# Substitutions in a minibinder against TetR

The target was the regulatory protein TetR from Actinomycetes.

Target sequence: MADDGADRRAPKRQARGERRIAQIIDAAAELFAENGYESVTTNAIAARAGISPGSLYQFFANKDAIVRALTERYVSELSSAHTAALEGDDLAALPLDALVDTVLTPLVEFNRSHRAFKALFARTGMPQTLEQATAPLHQGMLDRITALLVVRSPGTPEQDVRRVALVTVQVVKALMPLAAGTEHEDRAWYDAQLRLVLVSYLAGALGAPGDRAGAR

Starting binder: MKVKVIDKNTIELDPSSNFFALFYPQLLAAYIDKLLYKKNGGKDVSFSEFEFVKFEKGIYYYRRKKQ

In silico complex, binder last:
Amino acid sequence: MADDGADRRAPKRQARGERRIAQIIDAAAELFAENGYESVTTNAIAARAGISPGSLYQFFANKDAIVRALTERYVSELSSAHTAALEGDDLAALPLDALVDTVLTPLVEFNRSHRAFKALFARTGMPQTLEQATAPLHQGMLDRITALLVVRSPGTPEQDVRRVALVTVQVVKALMPLAAGTEHEDRAWYDAQLRLVLVSYLAGALGAPGDRAGAR
Amino acid sequence: MKVKVIDKNTIELDPSSNFFALFYPQLLAAYIDKLLYKKNGGKDVSFSEFEFVKFEKGIYYYRRKKQ
Repeated sequence: MADDGADRRAPKRQARGERRIAQIIDAAAELFAENGYESVTTNAIAARAGISPGSLYQFFANKDAIVRALTERYVSELSSAHTAALEGDDLAALPLDALVDTVLTPLVEFNRSHRAFKALFARTGMPQTLEQATAPLHQGMLDRITALLVVRSPGTPEQDVRRVALVTVQVVKALMPLAAGTEHEDRAWYDAQLRLVLVSYLAGALGAPGDRAGAR
Repeated sequence: MKVKVIDKNTIELDPSSNFFALFYPQLLAAYIDKLLYKKNGGKDVSFSEFEFVKFEKGIYYYRRKKQ
């Protein structure tokens, strides 16, 4: 019996609460991925987590509270992965294939690791009121991608580079399910295809050195 | 992503380096909704109830729509 010092270390009570919260969230994510949001009950989550329903209710009043906690985890993990990738390198100086890898890899890994994400947050349509609310943020983020690309094509009008950035975003959105999914074909092959499509398109569209259009 | 709730009708968004709006608009909305819920004392408030006002020095300003 190893008393690893947990009994003597403060604040062990807070650490146990945090571990239980993580266990509940993990169990919920598994069930949402397996069964979808609507059919999953808090009792099923408690059973999967190996705790009583009463114990679960000490932390979460209902299924929505668990989804809010899962939302926090997803945003935290995705934000941290992008921050690490984007702050660690001068993105403007990277070769195009390295730029694509740096930006894309955290997105692919997130989608592979968090299958409940699609069941909870991915839809083909979005209410118009929500589209209107998010549109200014969408445009601002597109401007930031455009800035990363414009330095690689100084002779290309910024409006044209912005159009290229928009196409790139749409290609990622369209192909991500294949690159991150497991249902139909080898996801590694589709991941490679997504990267190939992006690098080839960007090289051709932006007139990078050695481009196919002859511009330098 | 930083969200500041100035009052019940006003929020400020600093997206920083996060690309949520490009790839994950529904997750972005859920995140904002979660922060609004917490800051409004456990009442559900949707980001779709807000409208954009202005962009200034990296900050997106939103105000709750009048019904």

Every structure and binding outcome here was computed rather than measured.

## Phenylalanine 20 to glutamine, tyrosine 31 to methionine

The binder's Phe20, in helix 1, rested on target Val75 and Leu78; its Tyr31, in helix 2, on Thr71 and Val75. In the prediction, these substitutions seemed to hurt binding. Gln20 hydrogen-bonded to target Thr83 and Met31 kept Val75, but probably neither replaced the lost aromatic packing.

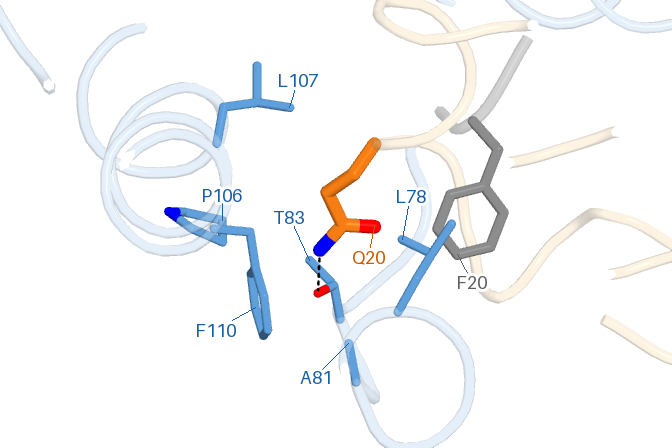
Phenylalanine 20 (gray, superposed on the new pose) to glutamine (orange), with target Leu78, Thr83 and Phe110 (blue). Only one of the repeated predictions is pictured each time, with dashes for its possible hydrogen bonds; the description keeps to bonds found in a majority of the models.

## Leucine 27 to glutamine, alanine 29 to valine, phenylalanine 47 to proline, tyrosine 60 to leucine

Binder Leu27, in helix 2, nestled among target Thr71, Tyr74, Val75, Phe117 and Phe121; the other three touched the target between Leu130 and Leu137. The variant was predicted to grip far more loosely than the current lead, still the starting design. No reliable pose emerged, though an amide in that greasy pocket was a plausible liability.

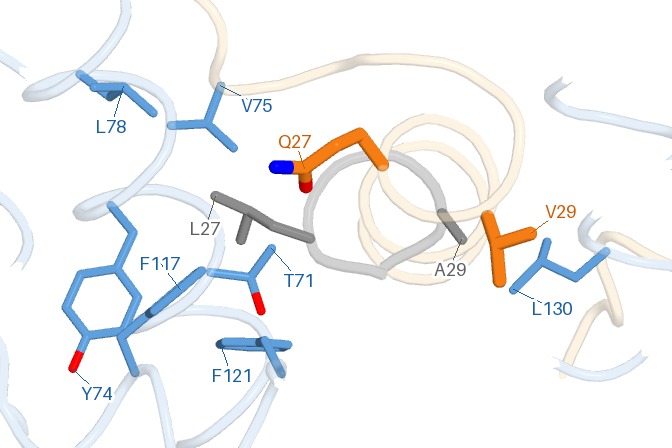
Leucine 27 to glutamine and alanine 29 to valine, overlaid on the earlier pose, with target Phe117 and Leu130.

## Proline 15 to tryptophan, serine 16 to methionine, glutamine 26 to phenylalanine, phenylalanine 47 to alanine

In the binder's loops, Pro15 met target Met141, Ser16 met Arg144, and Phe47 covered Ala133 and Thr134. Its Gln26 hydrogen-bonded to the target backbone. The prediction classed this set as strongly affinity-reducing. The binder could not be placed confidently; phenylalanine's inability to make Gln26's bonds may have contributed.

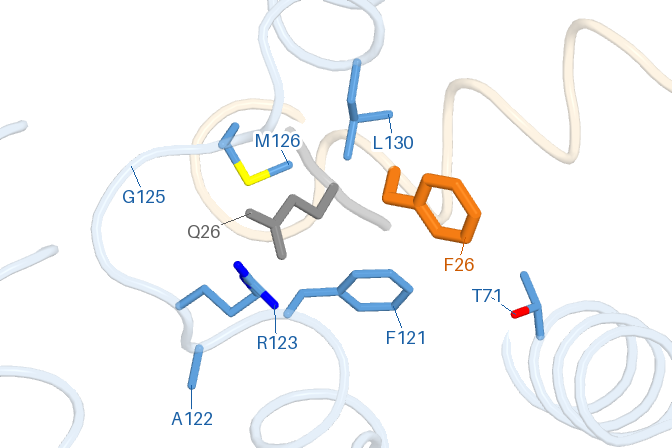
Glutamine 26 to phenylalanine, with target Phe121, Arg123 and Gly125.

## Serine 16 to glutamine, leucine 28 to phenylalanine, alanine 30 to serine, tyrosine 31 to methionine

The binder's Ser16 bonded to target Arg144, Leu28 grazed Leu137, Ala30 touched Phe121, and Tyr31 covered Thr71 and Val75. Modelled binding suffered badly. Phe28 settled against target Leu137, but Ser30 left Phe121 and Met31 kept only Val75, suggesting poorer packing along helix 2.

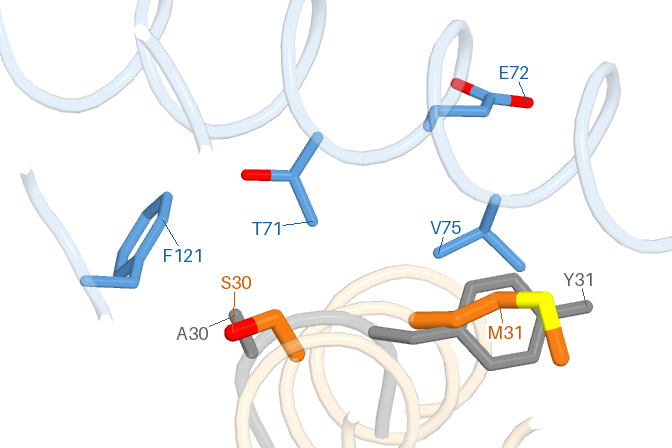
Tyrosine 31 to methionine and alanine 30 to serine, with target Thr71, Val75 and Phe121.

## Tyrosine 24 to tryptophan, tyrosine 37 to aspartate

Between the binder's helices, Tyr24 contacted target Leu78, Leu107 and Phe117 and hydrogen-bonded to Asn111; its Tyr37 bonded to target Arg68. The computed grip was looser than the current lead's. Trp24 lost Leu78 and Asn111, perhaps being too bulky, and Asp37 found no steady partner.

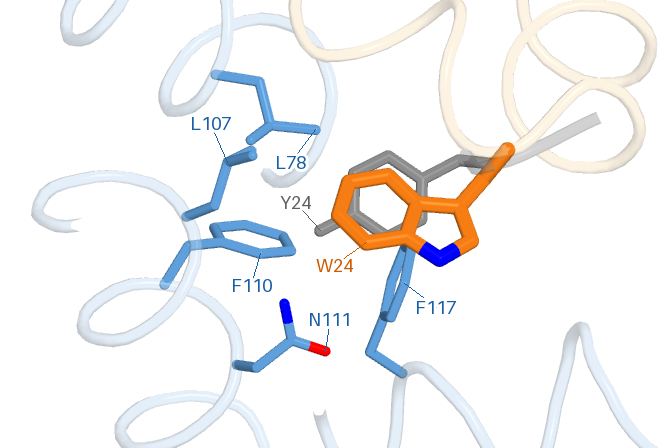
Tyrosine 24 to tryptophan, with target Leu78, Asn111 and Phe117.

## Serine 16 to glycine, tyrosine 31 to leucine, phenylalanine 52 to histidine, tyrosine 60 to phenylalanine

On the binder's strands, Phe52 and Tyr60 lay against target Pro136; its Ser16 met Arg144, and its Tyr31 met Thr71 and Val75. The combination was predicted to be affinity-reducing. The strand contacts survived, but Leu31 lost target Thr71 and neighbouring contacts slipped, again suggesting that helix 2 benefited from the ring.

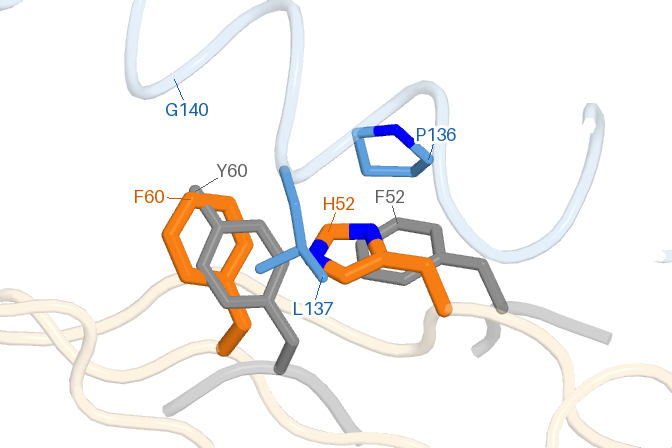
Tyrosine 60 to phenylalanine and phenylalanine 52 to histidine, with target Pro136, Leu137 and Gly140.

## Phenylalanine 19 to tyrosine, aspartate 44 to tyrosine

Binder Phe19, in helix 1, sat among target Leu86, Met141 and Ile145, while its loop residue Asp44 brushed Arg68. The pair appeared to harm predicted binding. Tyr44 stayed peripheral, whereas Tyr19 moved to target His82 and Leu91, possibly to avoid burying its hydroxyl.

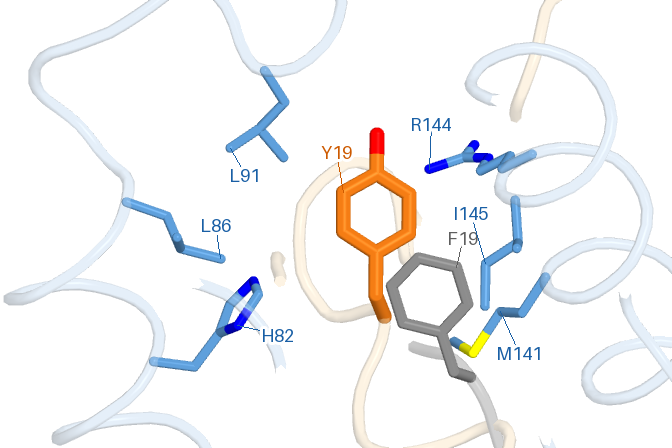
Phenylalanine 19 to tyrosine, with target His82, Leu86 and Leu91.

## Leucine 27 to glutamate, tyrosine 37 to isoleucine

Binder Leu27 filled the pocket around target Tyr74, and binder Tyr37 held Arg68. A much looser grip was predicted. Glu27 touched only target Phe117 and Lys118, and Ile37 made no lasting contact. The hydrophobic pocket presumably could not accommodate a charge.

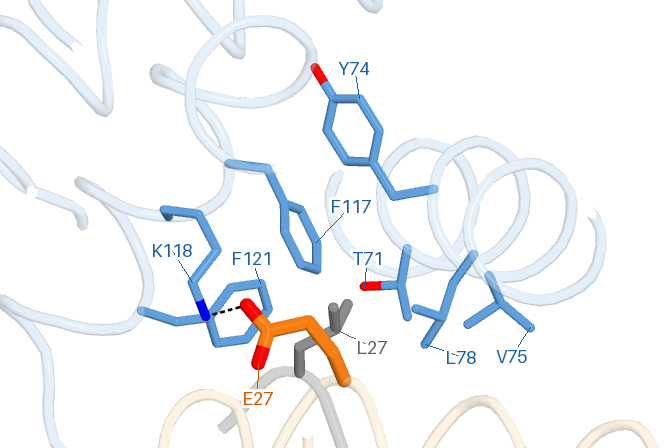
Leucine 27 to glutamate, with target Tyr74, Phe117 and Lys118.

## Asparagine 18 to glutamine, tyrosine 24 to serine, glutamine 26 to valine, alanine 29 to tryptophan

The binder's Asn18, Tyr24 and Gln26 hydrogen-bonded to the target's Ser79, Asn111 and backbone respectively; its Ala29 touched Leu130. Computed affinity fell sharply. Without a dependable pose, the cause remained open, though losing both the ring at 24 and the amide at 26 was probably costly.

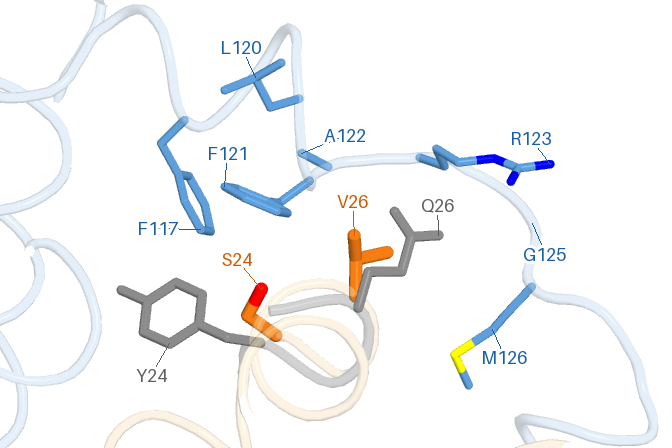
Glutamine 26 to valine and tyrosine 24 to serine, overlaid on the earlier pose, with target Phe117 and Phe121.

## Leucine 27 to valine, tyrosine 60 to arginine

Binder Leu27 spanned its pocket from target Tyr74 to Phe121, and binder Tyr60 covered Pro136 and Leu137. These substitutions seemed very damaging to modelled binding. Val27, apparently too short, lost target Thr71, Tyr74 and Val75, while Arg60 exchanged packing against Pro136 for a bond to its backbone.

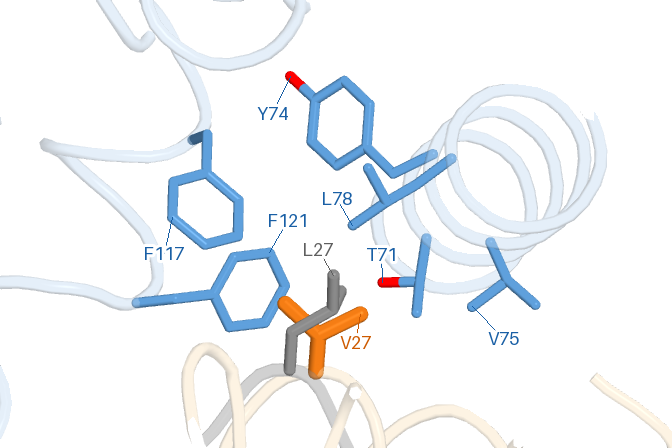
Leucine 27 to valine, with target Thr71, Tyr74 and Val75.

## Phenylalanine 23 to aspartate, tyrosine 24 to arginine, glutamine 26 to isoleucine, tyrosine 60 to phenylalanine

Binder Phe23, in helix 1, reached target Leu107, Val169 and Val172; its Tyr24, Gln26 and Tyr60 leaned on Phe117, Phe121 and Pro136 respectively. The expected grip was far weaker than the current lead's. No trustworthy pose resulted, plausibly because two charges had replaced rings in hydrophobic surroundings.

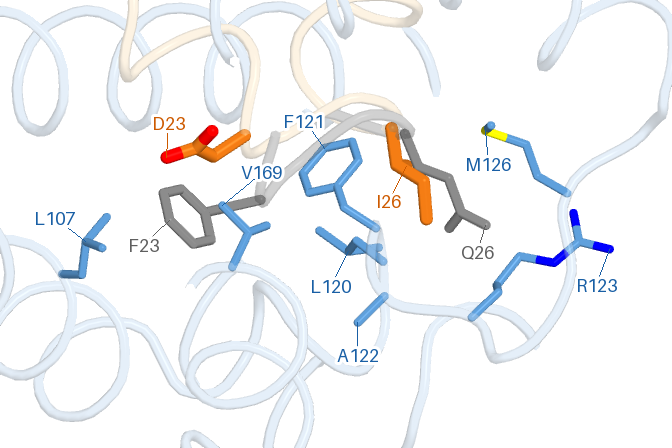
Glutamine 26 to isoleucine and phenylalanine 23 to aspartate, overlaid on the earlier pose, with target Leu107, Phe121 and Val169.

## Phenylalanine 20 to tryptophan, phenylalanine 52 to isoleucine

Binder Phe20 lay on target Val75 and Leu78, and binder Phe52 on Pro136. The pair was predicted to be strongly affinity-enhancing, and this variant became the current lead. Trp20 kept both contacts and added a hydrogen bond to target Ser79, while Ile52 retained Pro136. The indole, offering both a broad face and a donor, was the likelier contributor, although neither substitution was tested alone.

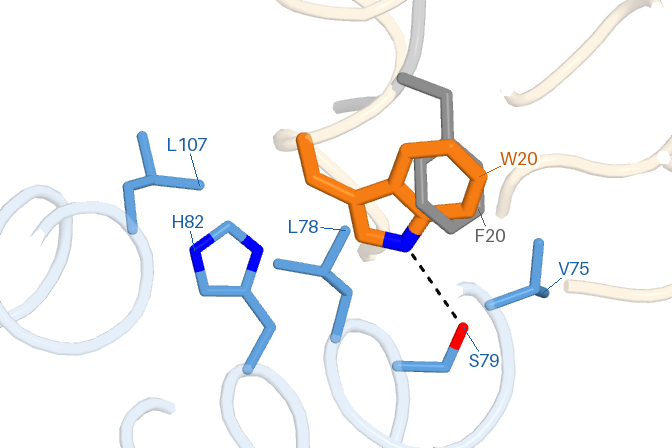
Phenylalanine 20 to tryptophan, with target Val75, Leu78 and Ser79.

## Proline 15 to aspartate, serine 16 to aspartate, leucine 27 to tyrosine, tyrosine 37 to tryptophan

The binder's Pro15 touched target Leu137 and Met141, Ser16 and Tyr37 bonded to target arginines, and Leu27 occupied its pocket. Predicted binding deteriorated greatly. Asp16 formed a salt bridge with target Arg144 but approached Glu87, and Trp37 lost Arg68. Charge repulsion, or crowding by the larger Tyr27, may have been responsible.

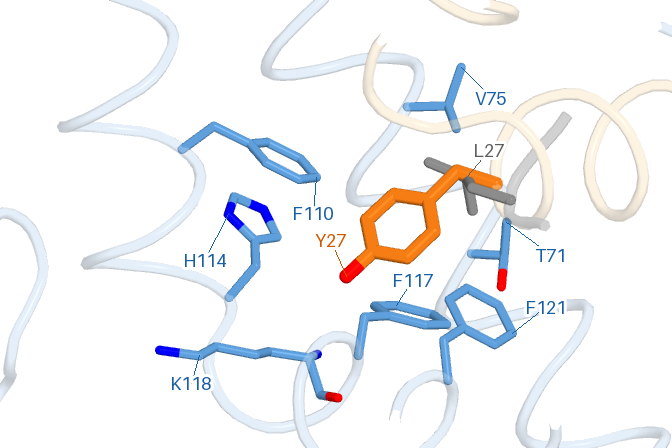
Leucine 27 to tyrosine, with target Phe110, Phe117 and Phe121.

## Serine 16 to glycine, alanine 21 to isoleucine, tyrosine 24 to phenylalanine, lysine 34 to methionine

Binder Ser16, Tyr24 and Lys34 made polar links to target Arg144, Asn111 and Glu72 respectively, while its Ala21 skimmed Leu137. The variant was modelled to grip more tightly than the current lead and replaced it. Ile21 reached target Met141, Phe24 nestled against Leu78, Phe110 and Phe117, and Met34 lay along Arg68 and Glu72. Binder Ser17 took over bonding to Arg144. Added hydrophobic packing may have outweighed the lost polar links, but no single substitution could be credited.

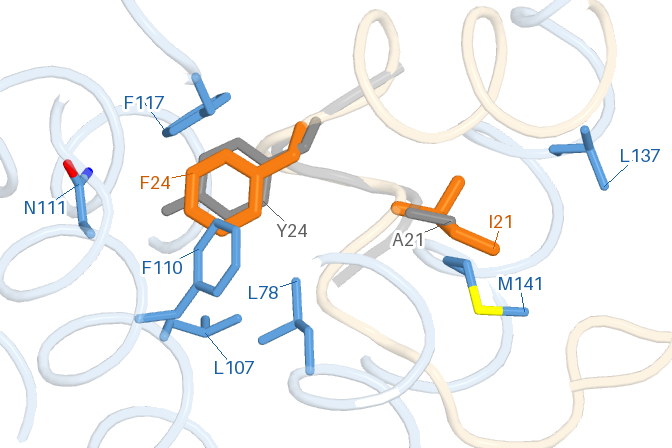
Tyrosine 24 to phenylalanine and alanine 21 to isoleucine, with target Phe110, Phe117 and Met141.

## Tyrosine 37 to phenylalanine, serine 48 to glutamate

Binder Tyr37 bonded to target Arg68, and its loop residue Ser48 touched Thr129 and Leu130. The changes seemed to hurt computed binding. Phe37 kept its packing without the bond, Glu48 bonded to Thr129, and binder Ser17 released target Arg144. These contacts offered no clear explanation.

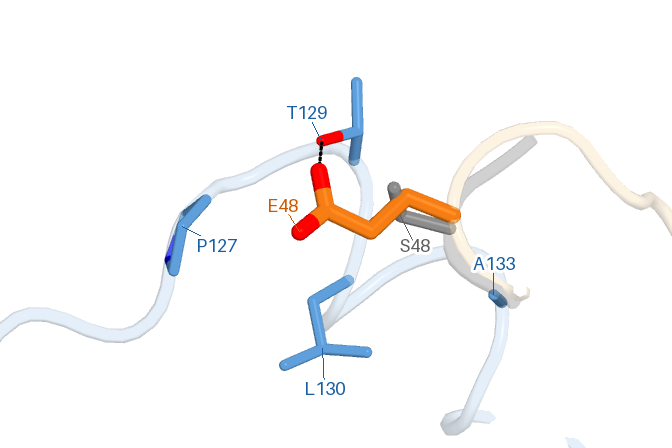
Serine 48 to glutamate, with target Thr129 and Leu130.

## Asparagine 18 to aspartate, tyrosine 37 to phenylalanine

The binder's loop residue Asn18 hydrogen-bonded to target Ser79, and its Tyr37 to Arg68. The predicted grip roughly matched that of the current lead, which was retained. Asp18 preserved its bond and Phe37 its packing. The hydroxyl therefore looked dispensable, casting suspicion on Glu48 in the previous variant.

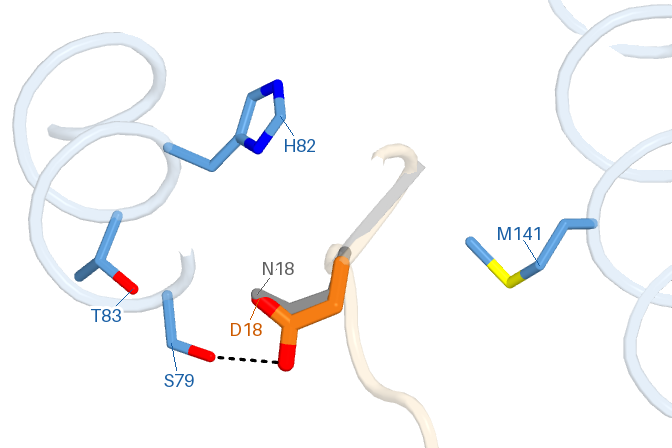
Asparagine 18 to aspartate, with target Ser79 and His82.

## Leucine 13 to lysine, leucine 27 to isoleucine

Binder Leu13, on strand 2, touched target Leu137, while its Leu27 contacted Thr71, Tyr74, Val75 and Phe121. The prediction rated the pair severely affinity-reducing. No convincing pose was found; either a charge beside Leu137 or a beta-branched side chain in the pocket could have been at fault.

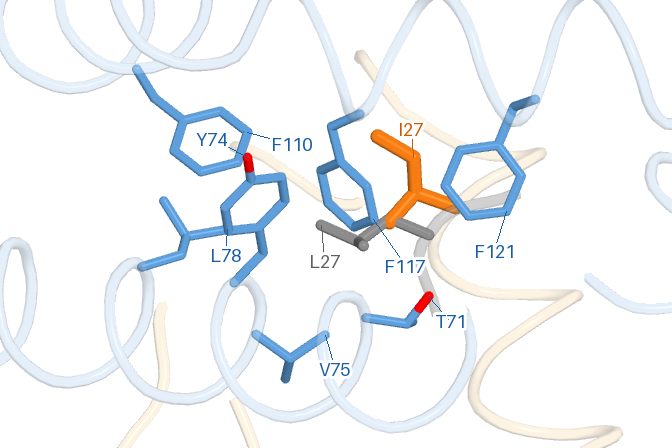
Leucine 27 to isoleucine, with target Tyr74, Val75 and Phe121.

## The final design and what TetR wanted

The best design carried serine 16 to glycine, phenylalanine 20 to tryptophan, alanine 21 to isoleucine, tyrosine 24 to phenylalanine, lysine 34 to methionine and phenylalanine 52 to isoleucine. It was predicted to bind far better than the start, with a confidently modelled interface.

Final binder: MKVKVIDKNTIELDPGSNFWILFFPQLLAAYIDMLLYKKNGGKDVSFSEFEIVKFEKGIYYYRRKKQ

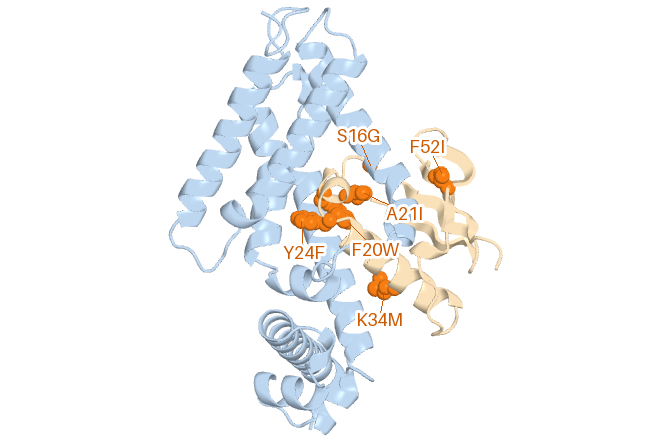
The final complex, with the target pale blue, the binder pale orange and substituted side chains as orange spheres.

The predictions favored a hydrophobic binder core: phenylalanines at 19, 23 and 24, aliphatic residues at 21 and 22, and tryptophan at 20, bonded to target Ser79. In helix 2 they favored Gln26 against the target backbone, Leu27 in its pocket, Tyr31 over target Thr71 and Val75, and tyrosine or phenylalanine at 37 beside target Arg68. Uncharged, largely nonpolar side chains at binder positions 13, 52 and 60 suited target Pro136 and Leu137.

They disfavored variants that put charges into these hydrophobic patches, removed the rings at 20 or 31, enlarged those at 19 or 24, or replaced Leu27, even conservatively. Because substitutions always came in groups, each positional preference remained an inference.